A phenylalanine on a surface loop offers its broad, oily ring to any binder that approaches this site on the putative phosphoesterase EDD72_101189, from Bacillaceae. The binder here is a helical miniprotein of 74 residues. All structures and binding outcomes below come from computation, not measurement.

The target: MKYGIVIYPPREVQDRANALRKRYDSHYSLIPPHITLVDAFEWENISDLTERIEKVAQTIPPFTLKLNKVGTFLPLSPVVYFGFEKNDTIYNLHEKLIHHVLDHEQIFKFTPHLTIAQDLSEQELYDILGRLKMKEYNMEVPVDRIHLCYQLENESWTVYQTFLLKENK

The starting binder: SAEAVKRWLERNGQAELLRFHDDLLRDIRRRAPEMPEDEAVIGARHRARKLGISVSSSDARDYARVLARELARQ

Predicted starting complex, target first:
């Protein structure tokens, strides 16, 4: 079974992202607006997986991301995304999940992002990017939980379990 | 492994898929430090489509991951 670990932003951010995703993101109906912490992976023992994720979650306090930019991975990948101000906590969370849950060597760069356009021509994506860069972004994304999701046969994703981050009091 | 990647190509495989393999391997080796895995998968699908080859996101991910594991081993 294929799993992924994601953050879901608050309703206001989801609504703003969906206003763009509905027109420009071919995956609009497959998964809500999200920030991927761990890219899709296979796992056999779900009880072991959830226990490992819980242990990591209990070492990370809630934190807030600042959505402040738009970017692209063009020309390497035809994706336009909302980006975030640097935040050490999300990188620490990602590293702990990769290292303590999956035990892989990481060769891909982790860049927190929320995809808003894909599967369009490069020209269309550059046009979208140019138009969006003329706007200013300053939205807060509070993060107090992470979600383990799994992929259905129709390629859509659904939540298996939600994990609360460490309460600060 | 390289053998797992070649077997995947054989299941889908023609000379055009060999160009897909070479292009993807080159991209991962050169550019893996520059973007996330999900985006590398999207890029792989995009490159395959330019060659007239249709590859699902799931197959492209399995392919990219086999390559990434080989790169991690050195």
């Amino acid at each position: 079974m294929k799993y992924g670990i994601v953050i879901y932003p608050p309703r206001e951010v989801q609504d703003r992202a969906n206003a763009l995703r509905k027109r420009y993101d071919s995956h609009y109906s497959l998964i809500p607006p999200h920030i991927t912490l761990v890219d899709a992976f296979e796992w056999e023992n779900i009880s072991d997986l959830t226990e490992r994720i819980e242990k990591v979650a209990q070492t990370i306090p809630p934190f807030t991301l600042k959505l402040n930019k738009v970017g692209t991975f063009l020309p390497l990948s035809p994706v336009v995304y909302f980006g975030f101000e640097k935040n050490d906590t999300i990188y620490n969370l990602h590293e702990k999940l990769i290292h303590h849950v999956l035990d892989h060597e990481q060769i891909f760069k982790f860049t927190p992002h929320l995809t808003i356009a894909q599967d369009l021509s490069e020209q269309e994506l550059y046009d979208i990017l140019g138009r969006l860069k003329m706007k200013e972004y300053n939205m807060e994304v509070p993060v107090d939980r992470i979600h383990l999701c799994y992929q259905l046969e129709n390629e859509s994703w659904t939540v298996y379990q939600t994990f609360l981050l460490k309460e600060n009091k | 492994s390289a053998e797992a990647v070649k077997r995947w190509l054989e299941r889908n495989g023609q000379a055009e898929l060999l160009r897909f393999h070479d292009d993807l391997l080159r991209d991962i080796r050169r550019r893996a430090p520059e973007m996330p895995e999900d985006e590398a998968v999207i890029g792989a699908r995009h490159r395959a489509r330019k060659l007239g080859i249709s590859v699902s996101s799931s197959d492209a991910r399995d392919y990219a991951r086999v390559l990434a594991r080989e790169l991690a081993r050195q």

That ring is the target's Phe108. The site also includes greasy Phe73, Leu76, Pro78 and Val79, and polar Ser77, His113 and Asp39.

## Positions 34, 38, 42 and 57

What do E34G, D38S, I42T and S57E do together? The binder's Glu34 grazes the target's Lys109, Asp38 lies against the like-charged Asp39, Ile42 rests on Pro78 and Val79, and Ser57 has no steady partner.

The set is expected to hurt, so the starting binder stays. No reliable pose emerges, though a polar threonine may suit that greasy patch poorly.

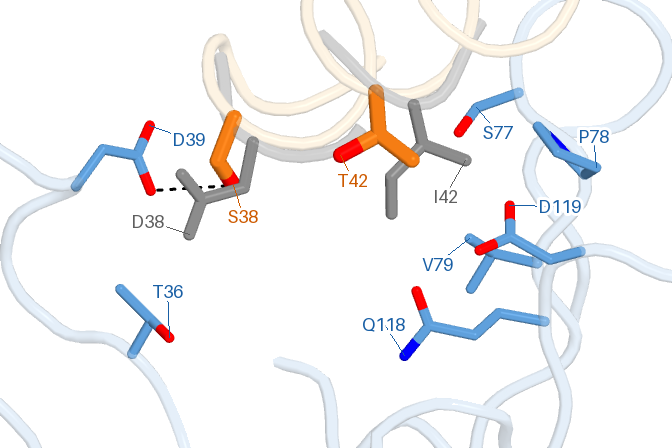
I42T and D38S near the target's Asp39, Pro78 and Val79, with old side chains gray, new ones orange and target residues blue. These views use one predicted model apiece and draw its polar contacts as dashes; the text follows the consensus of the predictions, so the two can differ.

## Positions 8 and 35

How do W8R and M35L fare? The binder's Trp8 is off the interface, while Met35, in a loop, touches the target's Phe73 and Leu76 and bonds backbone to backbone with Lys109.

The pair is predicted to strengthen binding and becomes the running best. Leu35 keeps those contacts, and the binder's Arg31 gains a hydrogen bond to the target's Leu76 backbone. The less flexible leucine may steady the loop, though Arg8 could contribute indirectly.

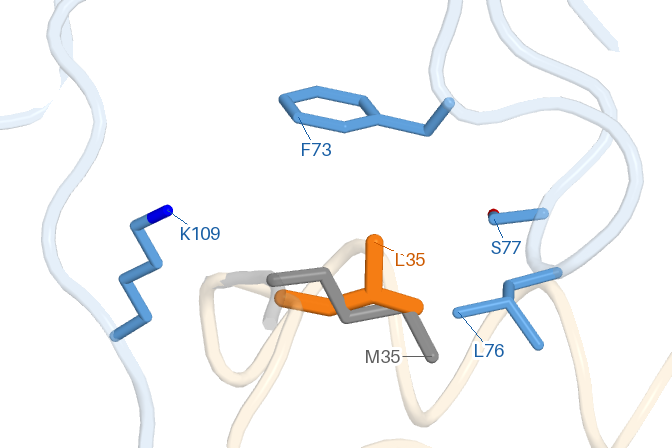
M35L beside the target's Phe73, Leu76 and Lys109.

## Positions 36, 39, 58 and 67

What about P36S, E39F, S58D and L67F? The binder's Pro36 and Glu39 both meet the target's Phe73 and His113, with Glu39 also touching Val79 and hydrogen-bonding to His113. Ser58 and Leu67 have no steady contacts.

This design is predicted to bind worse and is dropped. The binder's Phe39 reaches the target's Tyr81 and Asp58 forms a salt bridge with Lys2, but Ser36 only brushes the surface. Losing proline's packing may outweigh the additions.

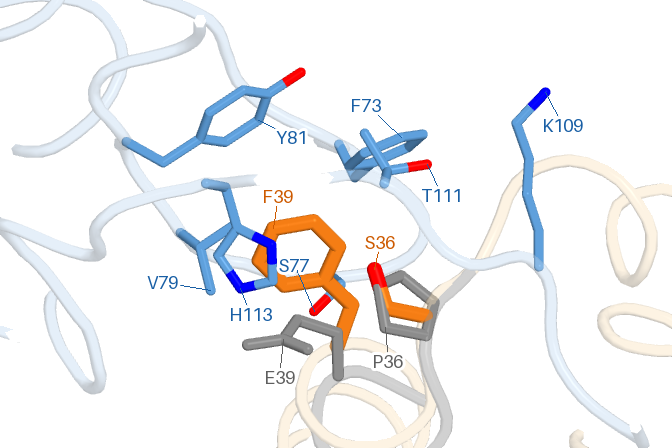
E39F and P36S near the target's Phe73, Tyr81 and His113.

## Position 40

What happens with A40L? The binder's Ala40, in helix 3, sits against the target's Phe108.

The result is a large predicted loss, and alanine stays. No dependable pose is found, probably because the space beside the ring fits a methyl group and little more.

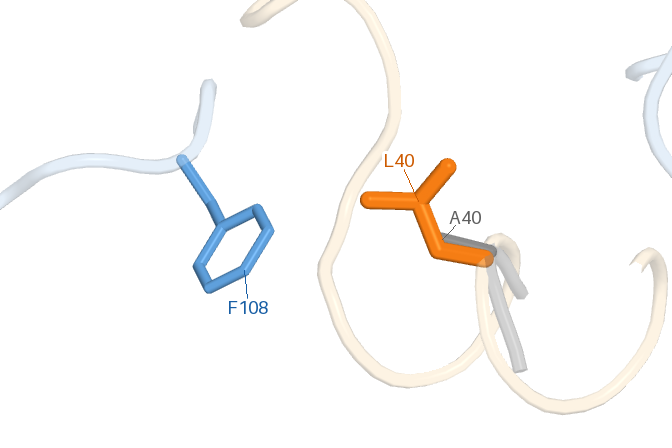
A40L beside the target's Phe108.

## Positions 39 and 64

How about E39A with A64L? Besides touching the target's Phe73, Val79 and His113, the binder's Glu39 lies near the negative Asp39. Ala64 has no steady partner.

Together they are predicted to improve binding, and both carry forward. The binder's Ala39 keeps Phe73 and a backbone bond to the target's Ser77, Asp38 now bonds to His113, and Leu64 grazes Phe108. Relieving charge repulsion may help, but neither change is tested alone.

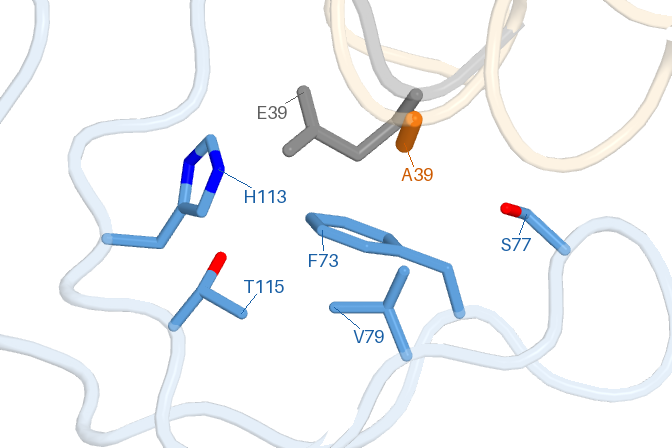
E39A near the target's Phe73, Ser77 and His113.

## Position 37

What does E37L do? The binder's Glu37 touches the target's Phe108 and the like-charged Asp39.

Predicted binding is about the same, so the running best stands. Leucine keeps both contacts without the repulsion, but the binder's Arg61 loses a salt bridge to the target's Asp39, which may cancel the benefit.

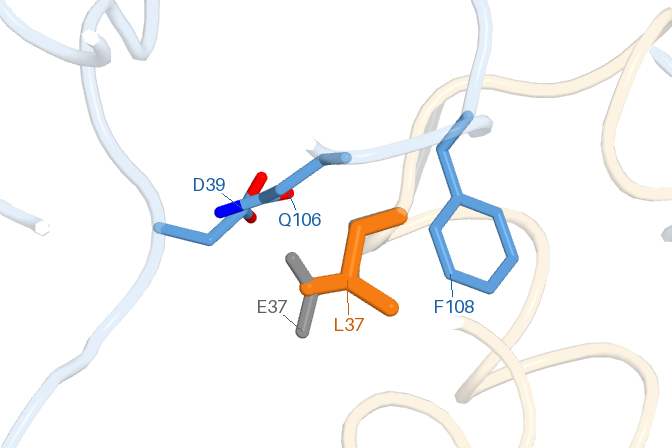
E37L beside the target's Asp39 and Phe108.

## Position 43

How does G43F fare? The binder's Gly43, in helix 3, hydrogen-bonds through its backbone to the target's Ser77.

This is a predicted gain and the new running best. Phe43 keeps the bond and lies against the target's Leu76 and Ser77, plausibly covering greasy surface that glycine leaves open.

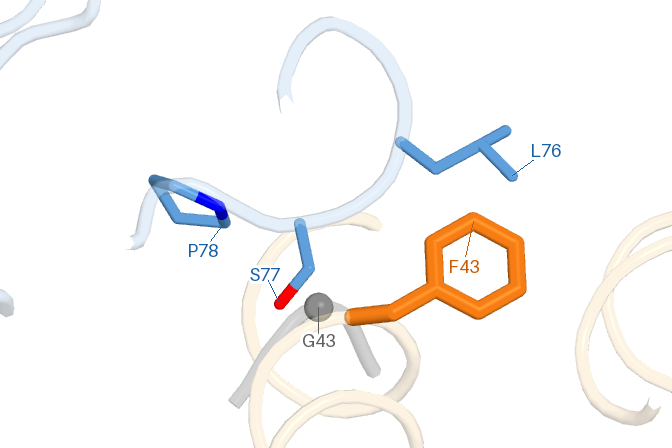
G43F beside the target's Leu76, Ser77 and Pro78.

## Positions 10, 43, 57 and 63

What comes of E10I, F43G, S57A and Y63D? Of the binder residues replaced, only Phe43 steadily touches the target, at Leu76 and Ser77.

The combination is expected to help, and all of it carries forward. The restored Gly43 keeps just its backbone bond, while the binder's Leu25 reaches the target's Phe108, Glu34 bonds to Thr111, and Arg49 pairs with Asp119. Since phenylalanine alone was a predicted gain, the changes outside the interface may be responsible, perhaps by resettling the helices.

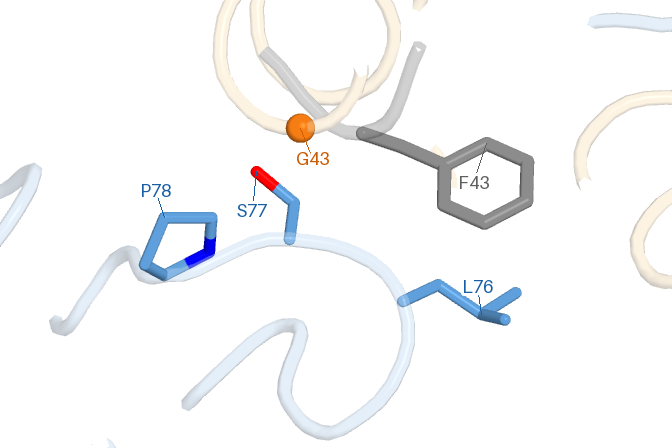
F43G beside the target's Leu76, Ser77 and Pro78.

## Positions 30 and 31

What do R30E and R31Y bring? In the binder's helix 2, Arg30 has no steady partner and Arg31 skims the target's Pro75 and Leu76.

The pair is predicted to weaken binding and is set aside. Tyr31 settles on the target's Leu76, but the binder's Leu25 leaves Phe108 and Glu34 loses Thr111, possibly a poor trade.

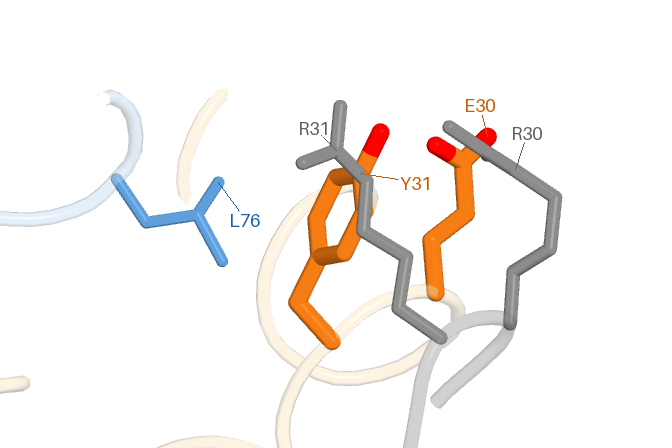
R31Y and R30E near the target's Leu76, with the old binder laid onto the new pose.

## Positions 27, 34, 36 and 44

How do D27E, E34D, P36S and A44F fare? The binder's Asp27 touches the target's Leu76, Glu34's backbone bonds to Thr111, and Pro36 nestles against Phe73, Thr111 and His113. Ala44 has no steady contact.

They are expected to hurt badly, and none is kept. The binder's Glu27 and Asp34 preserve their contacts, but Ser36 again makes only glancing ones. That casts suspicion on losing proline, although Phe44 might also strain the fold.

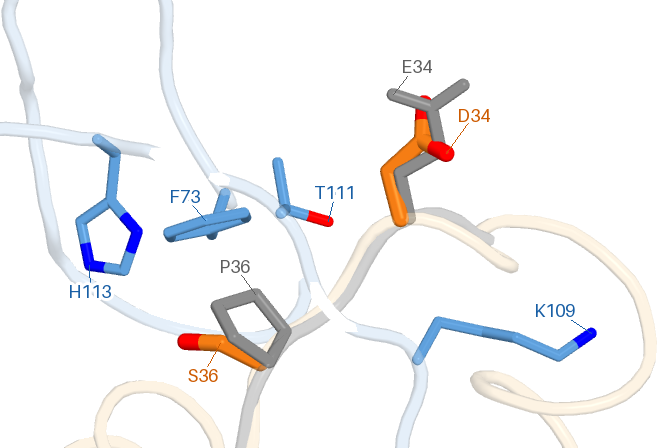
P36S and E34D near the target's Phe73, Thr111 and His113.

## Positions 25 and 58

What about L25Y with S58L? The binder's Leu25 rests on the target's Phe108, and Ser58 hydrogen-bonds to Lys2.

Predicted binding falls sharply, so the running best holds. The design has no trustworthy pose. Tyrosine may crowd the ring, and leucine's side chain cannot make serine's bond.

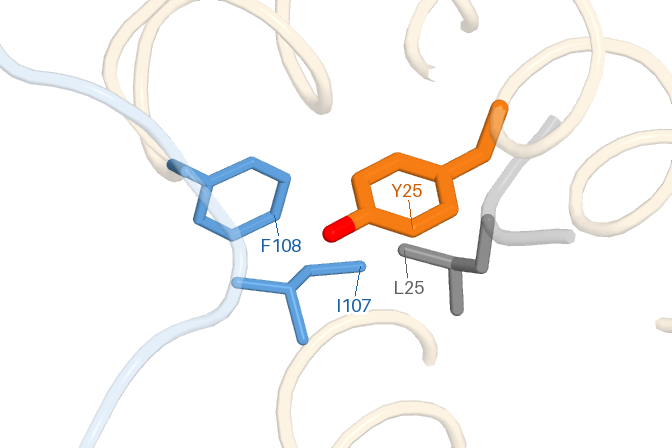
L25Y near the target's Ile107 and Phe108, with the variant laid onto the earlier pose.

## Positions 24, 33, 34 and 43

What follows from L24F, P33D, E34I and G43A? The binder's Leu24 touches the target's Leu76 and Pro33 grazes Lys109, while the backbones of Glu34 and Gly43 bond to Thr111 and Ser77.

This design is predicted to bind far worse and is discarded. Without a reliable pose the cause is unclear, though the loop changes could disturb its shape.

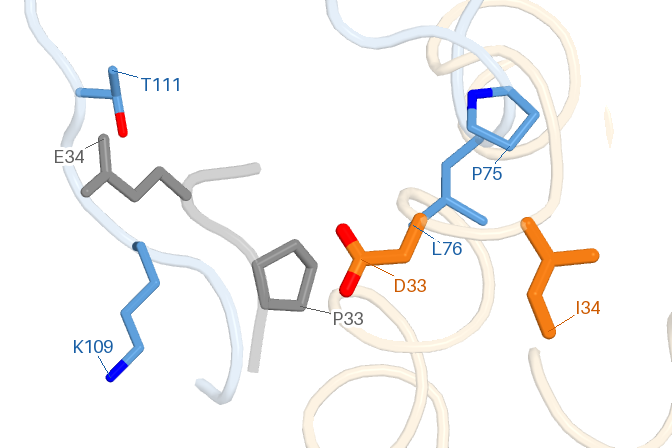
E34I and P33D near the target's Lys109 and Thr111, with the variant laid onto the earlier pose.

## Positions 37 and 69

How do E37Q and R69Q play out? The binder's Glu37 lies against the target's Asp39 and Phe108, and Arg69 just reaches Glu105.

They are predicted to impair binding severely and are left behind. Gln37 keeps its neighbors, but the binder shifts, losing bonds to the target's Thr111, Ser77 and Lys2. Leucine was tolerated at 37 earlier, so losing that charge seems an unlikely sole cause.

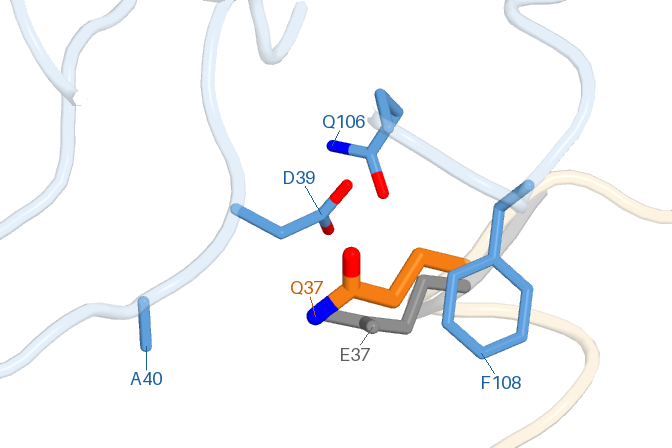
E37Q beside the target's Asp39 and Phe108.

## Positions 40 and 47

What happens with A40M and R47E? The binder's Ala40 meets the target's Phe108, and Arg47 hydrogen-bonds to the Leu76 backbone.

A large predicted loss leaves the running best in place. The binder's Met40 still touches Phe108, but Leu25 no longer does, and Glu47 loses its hold. Crowding at 40 would fit the leucine result, though the lost bond may matter too.

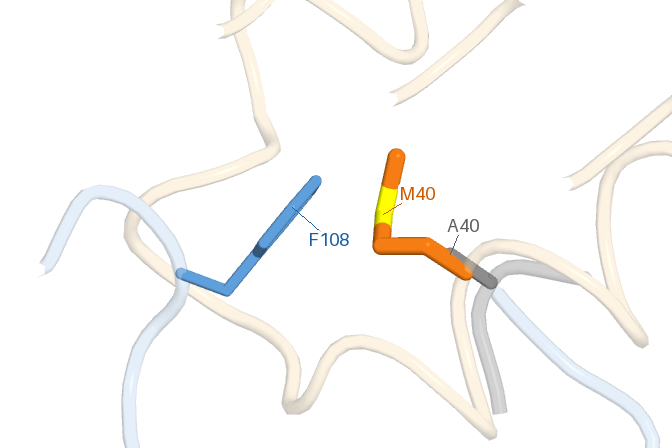
A40M beside the target's Phe108.

## Position 46

What does H46A do? The binder's His46 leans on the target's Pro78.

The change is expected to hurt greatly, so histidine stays. Ala46 still touches the proline, while the binder's Leu25 slips off the target's Phe108. A methyl group probably supports the pose less well than a flat ring.

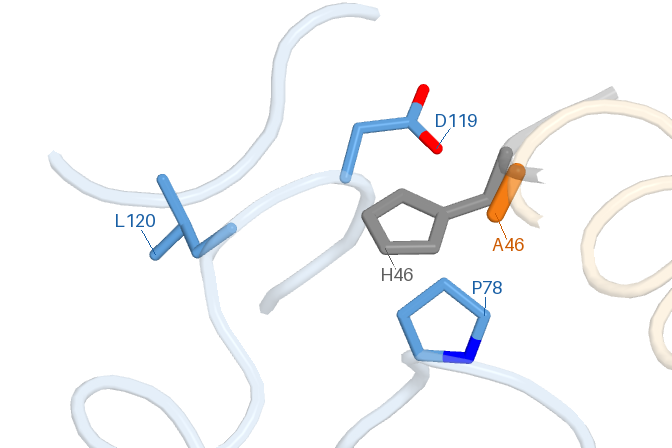
H46A near the target's Pro78 and Asp119.

## Positions 34 and 42

How about E34K and I42V? The binder's Glu34 bonds through its backbone to the target's Thr111, and Ile42 covers Pro78 and Val79.

The pair is predicted to bind worse and is not kept. The binder's Lys34 trades that bond for contact with the target's Leu76, and Val42 keeps both partners with less bulk. Either could loosen the fit.

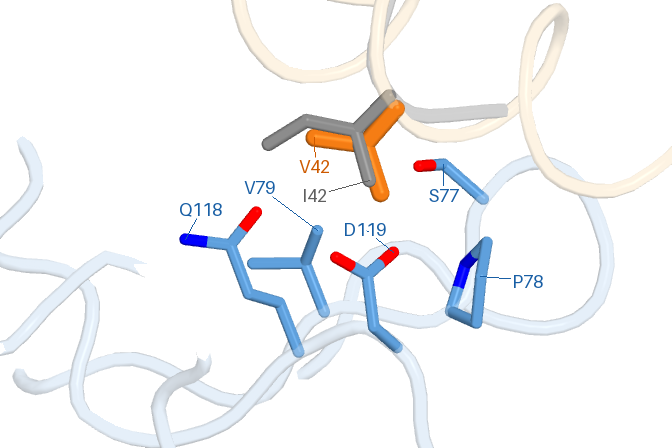
I42V beside the target's Pro78 and Val79.

## Position 31

What does R31Y do alone? The binder's Arg31 lightly touches the target's Pro75 and Leu76.

It is predicted to weaken binding, and arginine remains. Tyr31 again rests on the target's Leu76, and again the binder's Leu25 and Glu34 lose their partners, despite new contacts elsewhere. The tyrosine alone seems enough to unsettle this region.

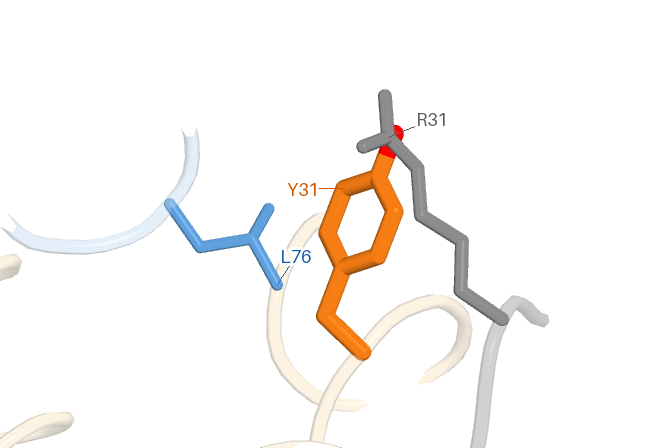
R31Y near the target's Leu76, with the old binder laid onto the new pose.

## Positions 39 and 46

How do A39K and H46F fare? The binder's Ala39 touches the target's Phe73 and bonds to Ser77, while His46 rests on Pro78.

They bring a large predicted loss and are dropped. The binder's Lys39 reaches the target's Val79 and His113, and Phe46 adds Glu122, but Asp38 loses its bond to His113 and Gly43 its bond to Ser77. The added bulk may displace these polar contacts.

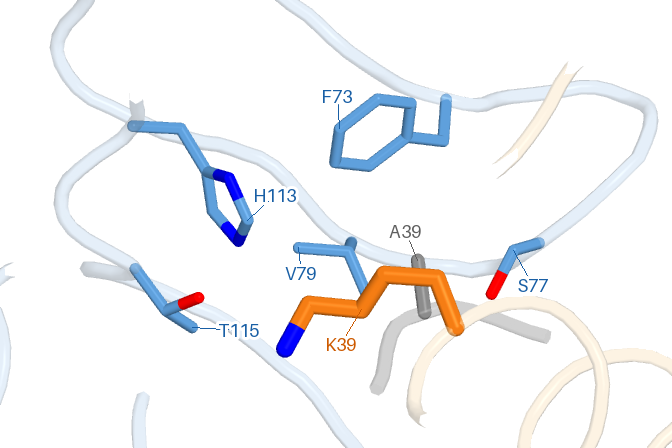
A39K near the target's Phe73, Val79 and His113.

## What this target wants

The best design overall carries W8R, E10I, M35L, E39A, S57A, Y63D and A64L. It is predicted to bind far better than the start, with a confidently modelled interface.

Its sequence: SAEAVKRRLIRNGQAELLRFHDDLLRDIRRRAPELPEDAAVIGARHRARKLGISVSASDARDDLRVLARELARQ

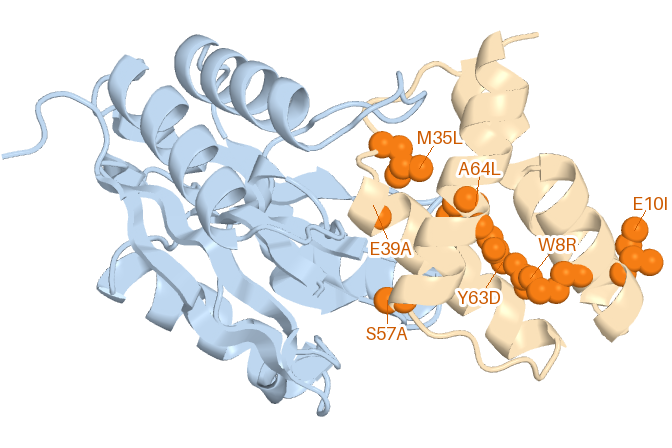
The final complex, with the target pale blue, the binder pale orange and side chains that differ from the start as orange spheres.

The predictions favor a close fit along the binder's helix 3 and the loop before it. The clearest single changes support a small alanine at 40 against the target's Phe108 and histidine at 46 against Pro78. Grouped changes suggest leucine at 35, proline at 36 and alanine at 39 around the target's Phe73, isoleucine at 42 over Pro78 and Val79, and leucine at 25 on Phe108.

Polar links complete the modelled interface, from the binder's Asp38 to the target's His113, Arg47 to the Leu76 backbone, Arg49 to Asp119, and Ser58 to Lys2. The binder's backbone at 39 and 43 bonds to the target's Ser77. Either glycine or phenylalanine can serve at 43, and glutamate or leucine at 37.

The predictions argue against bulk at the binder's position 40, alanine at 46 and tyrosine at 31, and more tentatively against serine at 36 and long side chains at 39. They favor a new contact mainly when the existing fit survives it.